User: The target is a SnoaL-like domain-containing protein from Actinomycetes: MTQRVDLATVMDRLAIDDLITGYAAAVDDADWTGYRALFTPDGRADYRGSGGIEGPAAEVADWLAETLTLFPVRQHLIVNRRVLFREAGGYQESGDGADVRADYVNPMRFATGEDFICGGRYAFAALRTGDGWRLSSVVVEERWRRH

The starting design is a 92-residue minibinder: GLSAILKNQPLPLEFLLDYGSAAFGKKADIRASKNLSKEEKKELLREMIEELEEDKKELVELAEERGEPQAVANTRVVFDAILKAVKEELAK

Computed backbone of the complex, before any changes:
Amino acid sequence: MTQRVDLATVMDRLAIDDLITGYAAAVDDADWTGYRALFTPDGRADYRGSGGIEGPAAEVADWLAETLTLFPVRQHLIVNRRVLFREAGGYQESGDGADVRADYVNPMRFATGEDFICGGRYAFAALRTGDGWRLSSVVVEERWRRH
Amino acid sequence: GLSAILKNQPLPLEFLLDYGSAAFGKKADIRASKNLSKEEKKELLREMIEELEEDKKELVELAEERGEPQAVANTRVVFDAILKAVKEELAK
Repeated sequence: MTQRVDLATVMDRLAIDDLITGYAAAVDDADWTGYRALFTPDGRADYRGSGGIEGPAAEVADWLAETLTLFPVRQHLIVNRRVLFREAGGYQESGDGADVRADYVNPMRFATGEDFICGGRYAFAALRTGDGWRLSSVVVEERWRRH
Repeated sequence: GLSAILKNQPLPLEFLLDYGSAAFGKKADIRASKNLSKEEKKELLREMIEELEEDKKELVELAEERGEPQAVANTRVVFDAILKAVKEELAK
């Protein structure tokens, strides 16, 4: 018996993909209100893997807003996105969740005009909420940098 | 001071960026601390400003002595951004 593709699962994949694209856009456009809105209320970001801080999304947003003034041109290219939905029996019996692994490349321009580029991996965790899918965590691991 | 440590080393932009990331992180840690009173946080921020101003002066002077105008510009941009953020935090 052939199972049909579940439309709800397809819509969830599209919503999560939009969430990750929205994350990149918020950072690149310095939309820190938008950045915070992408997260659950208790969501956290961990940028220690690229030399940053770890903390609640609102605190990390403030840190990003200050630090990224040094890079007025930013372009987060988040690619090779692999979504894995969590099974209720495998983790929790409540709430819908997904893990997303991705690669990134991030061309940037420093305030004095010098170009940087770096790349690595993101691990996102996402939860379905009453307001749609939101990020519960973001973890970055920078693998290389070129100046 | 810091200039003594760097006296025989290049002053690459990567060093300045690592310094800046660590300094922004230190400010964030002071802000987030649950073990420090508001006045203790302000005193640490005042000390941080003094250290940043000293380090900025030393590194700018070093870069000027070496005839490295790009290093002067990069140092000023990084330190001015950090100092602005720390002074704003102190004023809260």

Where do they meet?

Expert: Binder helices 2 and 4 cover a hydrophobic patch formed by target L70, F71, F110 and F116. Around it lie polar target residues, including D62, E66, T112, E114 and R145. All structures and binding outcomes here are predictions, so experiments might show something different.

User: What's the binding verdict on A85→Q, where the binder's helix 4 rests against target E66?

Expert: Unfavorable: predicted binding is weaker than for the parent, meaning the best design so far. The variant has no reliably modelled placement, so contacts cannot explain the loss.

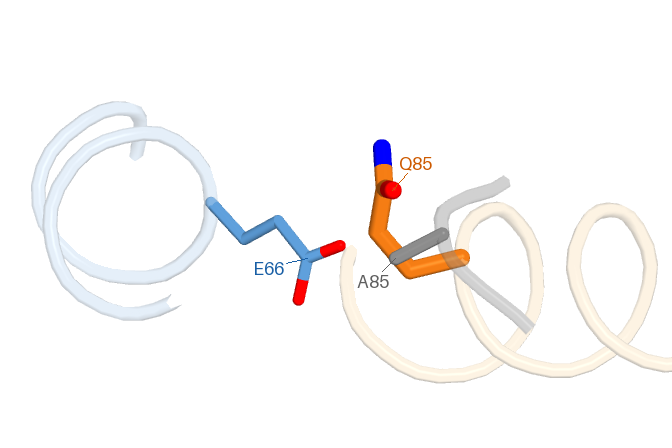
A85→Q beside target E66, with the old side chain gray, the new one orange and target residues blue. Here and below, any dashes link polar atoms that lie close in one sampled model; some don't hold up in repeat predictions, and the text doesn't count them.

User: Summarise the binding consequence of L13→K/S21→G in helix 2. The leucine touches target F110, E114 and H147, and the serine hydrogen-bonds to the backbone of target G51.

Expert: Reduced binding is predicted. Binder K13 forms a salt bridge with target E114 and a hydrogen bond to the backbone of D115, while the glycine only grazes target W63. Placing a charge beside aromatic rings, or loosening the helix with glycine, may outweigh the new bonds.

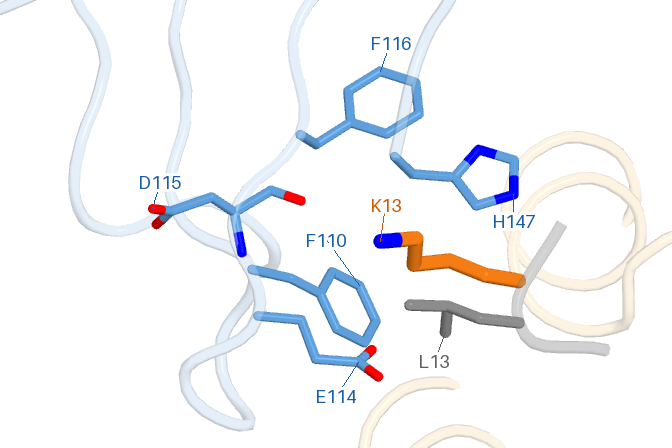
L13→K with target F110, E114, D115, F116 and H147.

User: Is L17→A/A73→V/V77→A/V78→L worse than the parent? Binder L17 meets target F71, F110 and F116. On helix 4, A73 brushes target T112, V77 touches target F110 and T112, and V78 touches target F110.

Expert: Yes, it is predicted to be far worse, and no dependable bound arrangement emerges. The two new alanines plausibly strip hydrophobic cover from the patch, though no single change can be blamed.

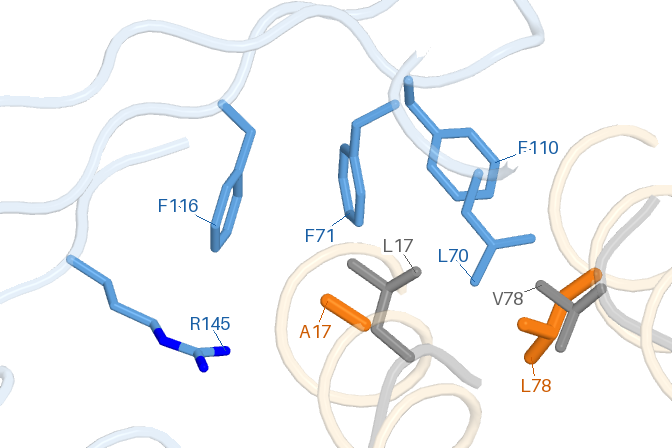
L17→A/V78→L with target L70, F71, F110, F116 and R145.

User: Quick question: does Q70→E improve binding? This helix 4 glutamine hydrogen-bonds to target T112.

Expert: No, it is expected to bind worse. The hydrogen bond disappears, and the new carboxylate sits near target E114, where like charges probably repel.

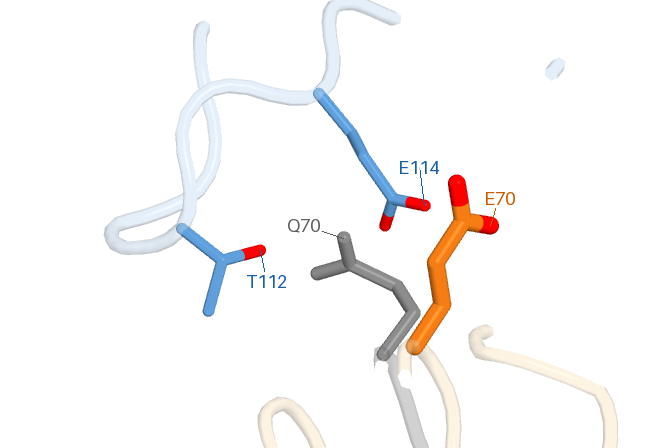
Q70→E with target T112 and E114.

User: Following L13→F/L17→V, which replaces both helix 2 leucines touching target F110, how does the binder compare with the parent?

Expert: It is predicted to bind better and becomes the parent. Binder F13 keeps the leucine's contacts and adds target F116, while the smaller V17 retains target F71 and F116 but loses F110. A larger ring and a smaller neighbor may fit the aromatic patch better together.

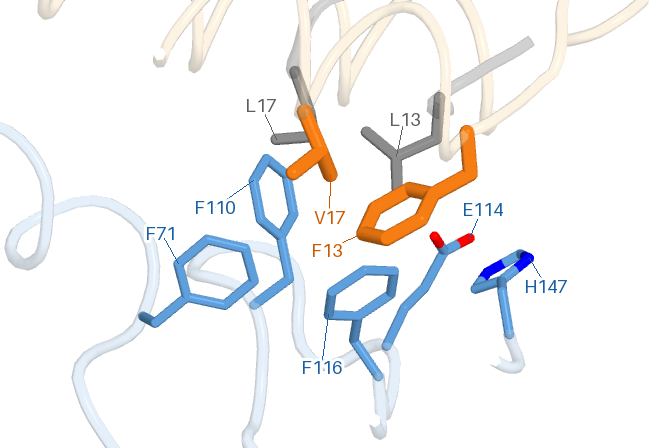
L13→F/L17→V with target F71, F110, E114, F116 and H147.

User: What's the verdict on F13→M/V17→K, at those same positions over the aromatic patch?

Expert: Unfavorable, with weaker computed binding. The methionine keeps target F110 and F116 but loses E114 and H147, and binder S21 loses its hydrogen bond. The lysine lies against target F71 and F116 near R145, so charge burial and repulsion may both contribute.

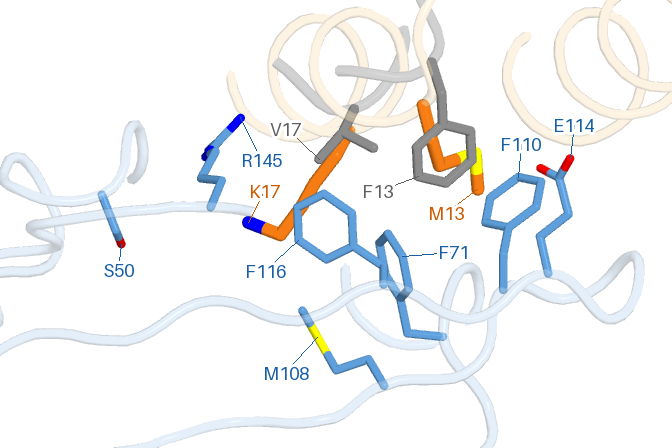
F13→M/V17→K with target residues including F71, F110, F116 and R145.

User: Summarise the effect of A28→V. This helix 2 alanine only skims target I53.

Expert: Predicted binding is greatly reduced. The valine presses against target I53 and W63, and binder F24 also reaches that tryptophan. However, binder S21, Q70 and N74 lose contacts with target G51, E114 and F110, respectively. The extra bulk may shift the whole binder on its site.

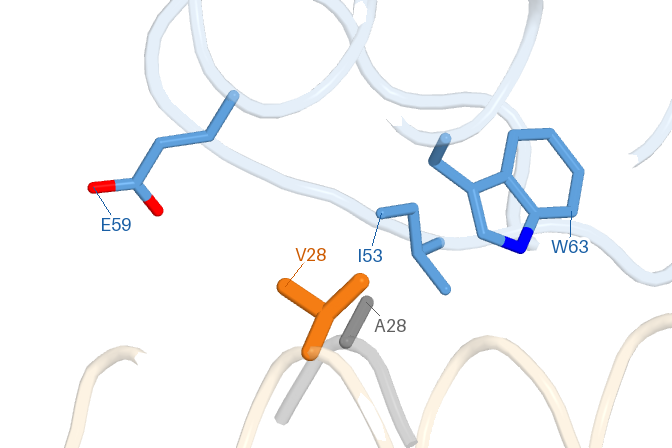
A28→V with target I53, E59 and W63.

User: Is A32→N worse than the parent? The alanine, further along helix 2, has only a glancing contact with target E59.

Expert: No, it's predicted to be better, and the change is carried forward. Asparagine makes fuller contact with target E59, probably because a longer, polar side chain suits this charged edge.

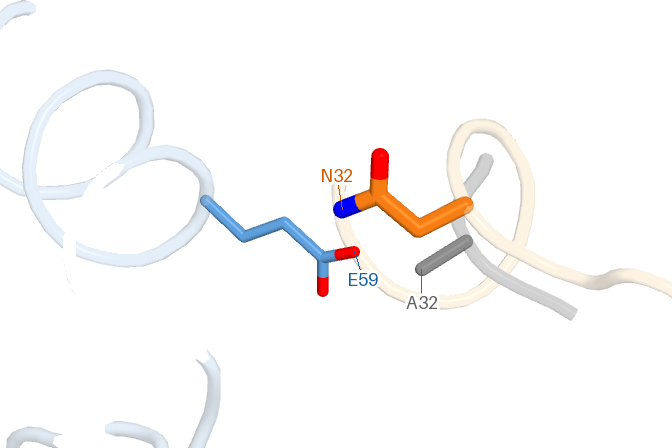
A32→N beside target E59.

User: Does F13→L/R31→K make it bind better? The phenylalanine covers the aromatic patch, and the helix 2 arginine forms a salt bridge with target D62.

Expert: No, modelled binding stays about the same, so the parent stands. Lysine preserves the salt bridge. Leucine loses target H147, but binder V17 gains target F110, which may compensate.

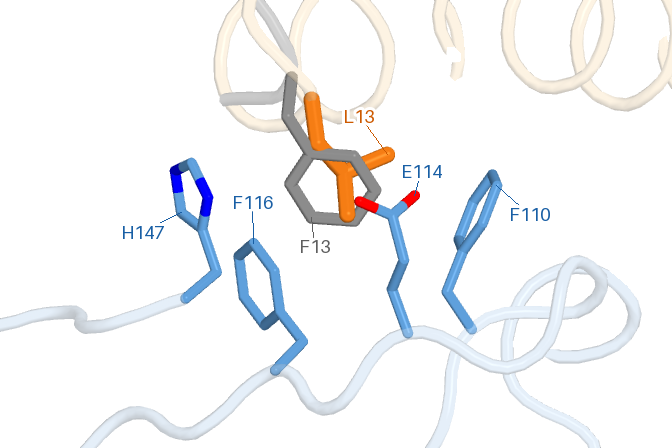
F13→L with target F110, E114, F116 and H147.

User: How does the binder compare with the parent following F13→Y/A81→Y? Binder F13 sits on the aromatic patch, and A81 on helix 4 just reaches target L70.

Expert: It is predicted to bind far worse. Binder Y13 keeps the same partners, and Y81 meets target T69, L70 and A111. Despite further gains elsewhere, binder S21, Q70 and N74 lose the same contacts as with A28→V. Bulk replacing a small residue may again displace the binder, although the two changes aren't separated.

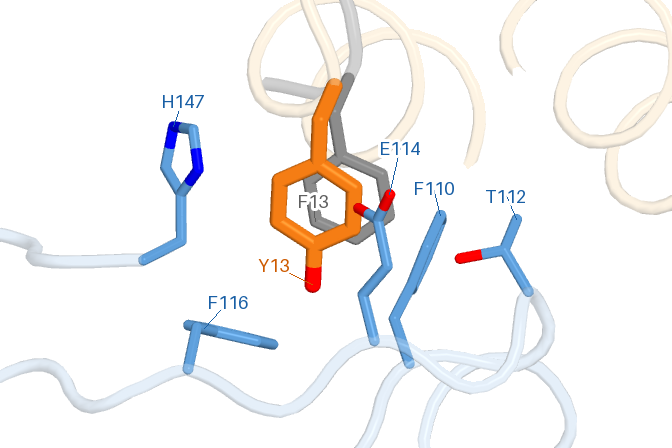
F13→Y with target F110, T112, E114, F116 and H147.

User: What's the verdict on S21→A, at the serine that hydrogen-bonds to target G51?

Expert: Indifferent: no real change is predicted, and the parent stays. The serine's bond goes, while the alanine's backbone hydrogen-bonds to target W63. The hydroxyl appears dispensable.

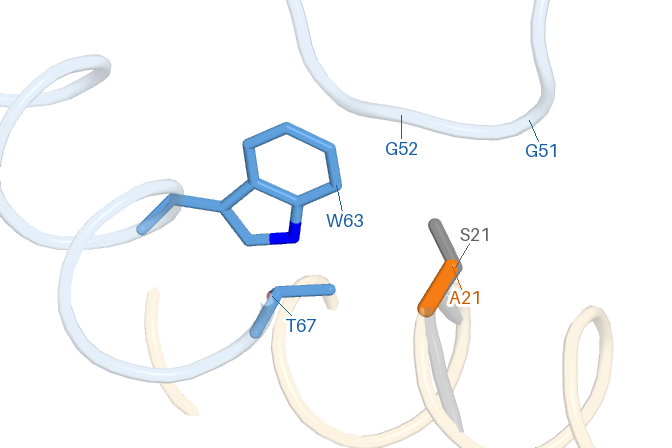
S21→A with target G51, G52, W63 and T67.

User: Summarise the consequence of Q9→K/S21→A/D29→A/E64→K. Binder S21 bonds to target G51, while Q9 in a binder loop, D29 in helix 2 and E64 in helix 3 have no lasting target contact.

Expert: Enhanced binding is predicted, and all four changes enter the parent. Binder A21 again bonds to target W63 through its backbone, and the other three still make no persistent contact, so contacts don't explain the gain. Since S21→A alone is neutral, one possibility is that a more positive binder suits this acidic site.

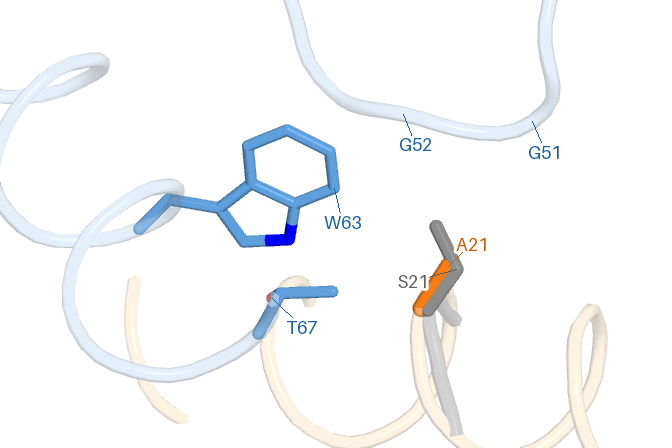
S21→A with target G51, G52, W63 and T67.

User: Is V17→I worse than the parent, where the valine now touches just target F71?

Expert: No, they're comparable in the predictions, and valine stays. Isoleucine touches the same target ring, so its extra carbon seems to add little.

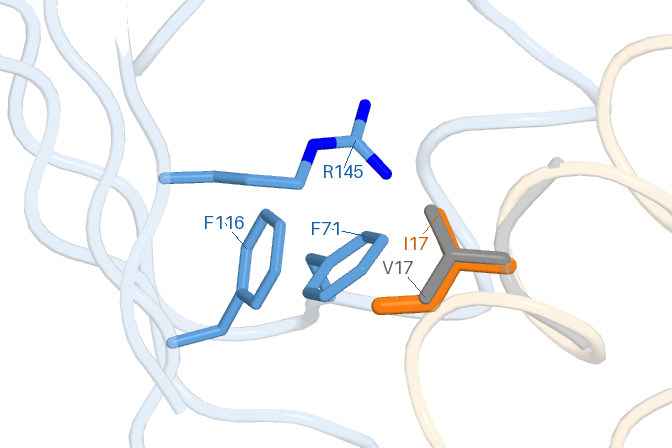
V17→I with target F71, F116 and R145.

User: Quick question: does F24→N/G25→M in helix 2 improve binding? The phenylalanine lies against target E66 and T67, and the glycine grazes target I53 and W63.

Expert: No, computed binding falls sharply. The asparagine hydrogen-bonds to target T67 and the methionine meets target G52 and I53, but binder A21 loses its bond to target W63. Target E66 gains a salt bridge with binder R31, yet also ends up near binder E89. Losing the ring, crowding the glycine's position, or both may unsettle the fit.

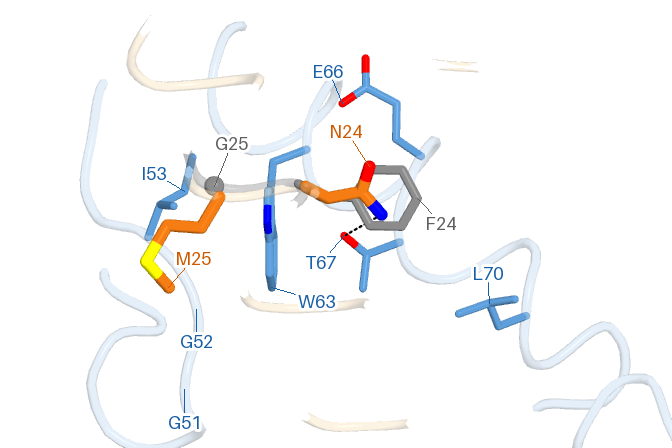
F24→N/G25→M with target residues including G52, I53, W63, E66 and T67.

User: Following F13→H/A22→R/F24→K/V77→F, how does it compare with the parent? Binder F13 and V77 touch target F110, binder A22 brushes target G51, and binder F24 meets target E66 and T67.

Expert: It is expected to bind far worse, with no trustworthy placement to inspect. Replacing two phenylalanines with polar residues while enlarging two other side chains could spoil both hydrophobic cover and shape.

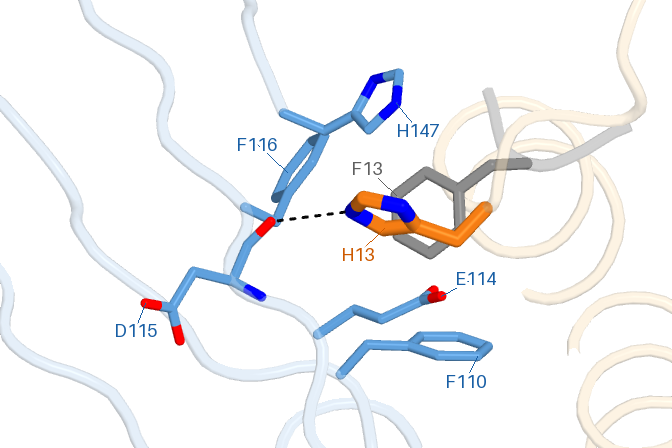
F13→H with target F110, E114, D115, F116 and H147.

User: What's the verdict on F13→Y/N74→Y? The phenylalanine touches target F110, E114, F116 and H147. The helix 4 asparagine touches target F110 and hydrogen-bonds to T112 and E114.

Expert: Unfavorable: weaker predicted binding. Binder Y74 keeps the bond to target E114 but loses the one to T112, and binder Y13 and Q70 no longer rest against target E114. The tyrosines may be too large for this polar cluster.

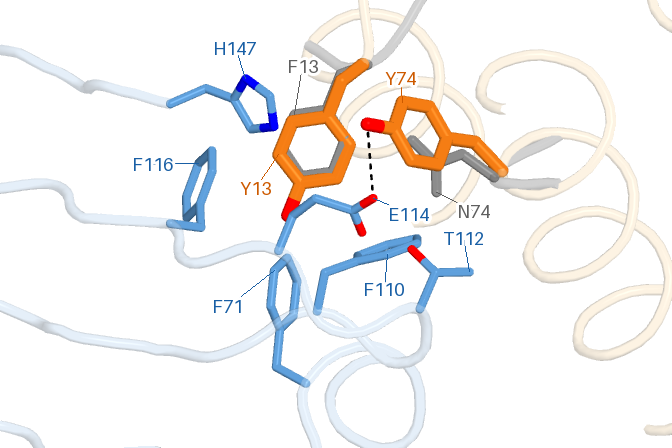
F13→Y/N74→Y with target F71, F110, T112, E114, F116 and H147.

User: Which design comes out best, and what does this target want?

Expert: The best carries Q9→K/L13→F/L17→V/S21→A/D29→A/A32→N/E64→K: GLSAILKNKPLPFEFLVDYGAAAFGKKAAIRNSKNLSKEEKKELLREMIEELEEDKKELVELAKERGEPQAVANTRVVFDAILKAVKEELAK

It is predicted to bind far better than the start, with a confidently modelled interface.

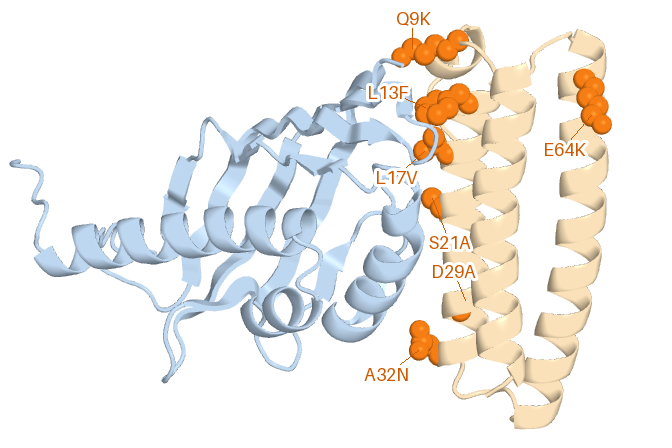
The final complex, with the target pale blue, the binder pale orange and side chains that differ from the start as orange spheres.

The predictions favor hydrophobic cover over target L70, F71, F110 and F116. On the binder, that means phenylalanine or possibly leucine at 13, valine or isoleucine at 17, and the retained V77 and V78, with F24 lying against target E66 and T67.

Around that core, they favor matched polar groups. Binder D18, K27 and R31 pair with target R145, E66 and D62, respectively. Neutral amides at binder 70 and 74 meet target T112 and E114, and asparagine at binder 32 meets target E59. A less negative surface outside the interface may also help.

They favor keeping binder 21, 28 and 85 small, and probably 25 and 81, though the evidence there comes from combined changes. They argue against an acid at 70 and, less directly, against lysine at 13 or 17 or a polar replacement for F24. Above all, they disfavor bulk that gains a local contact at the expense of others across the interface.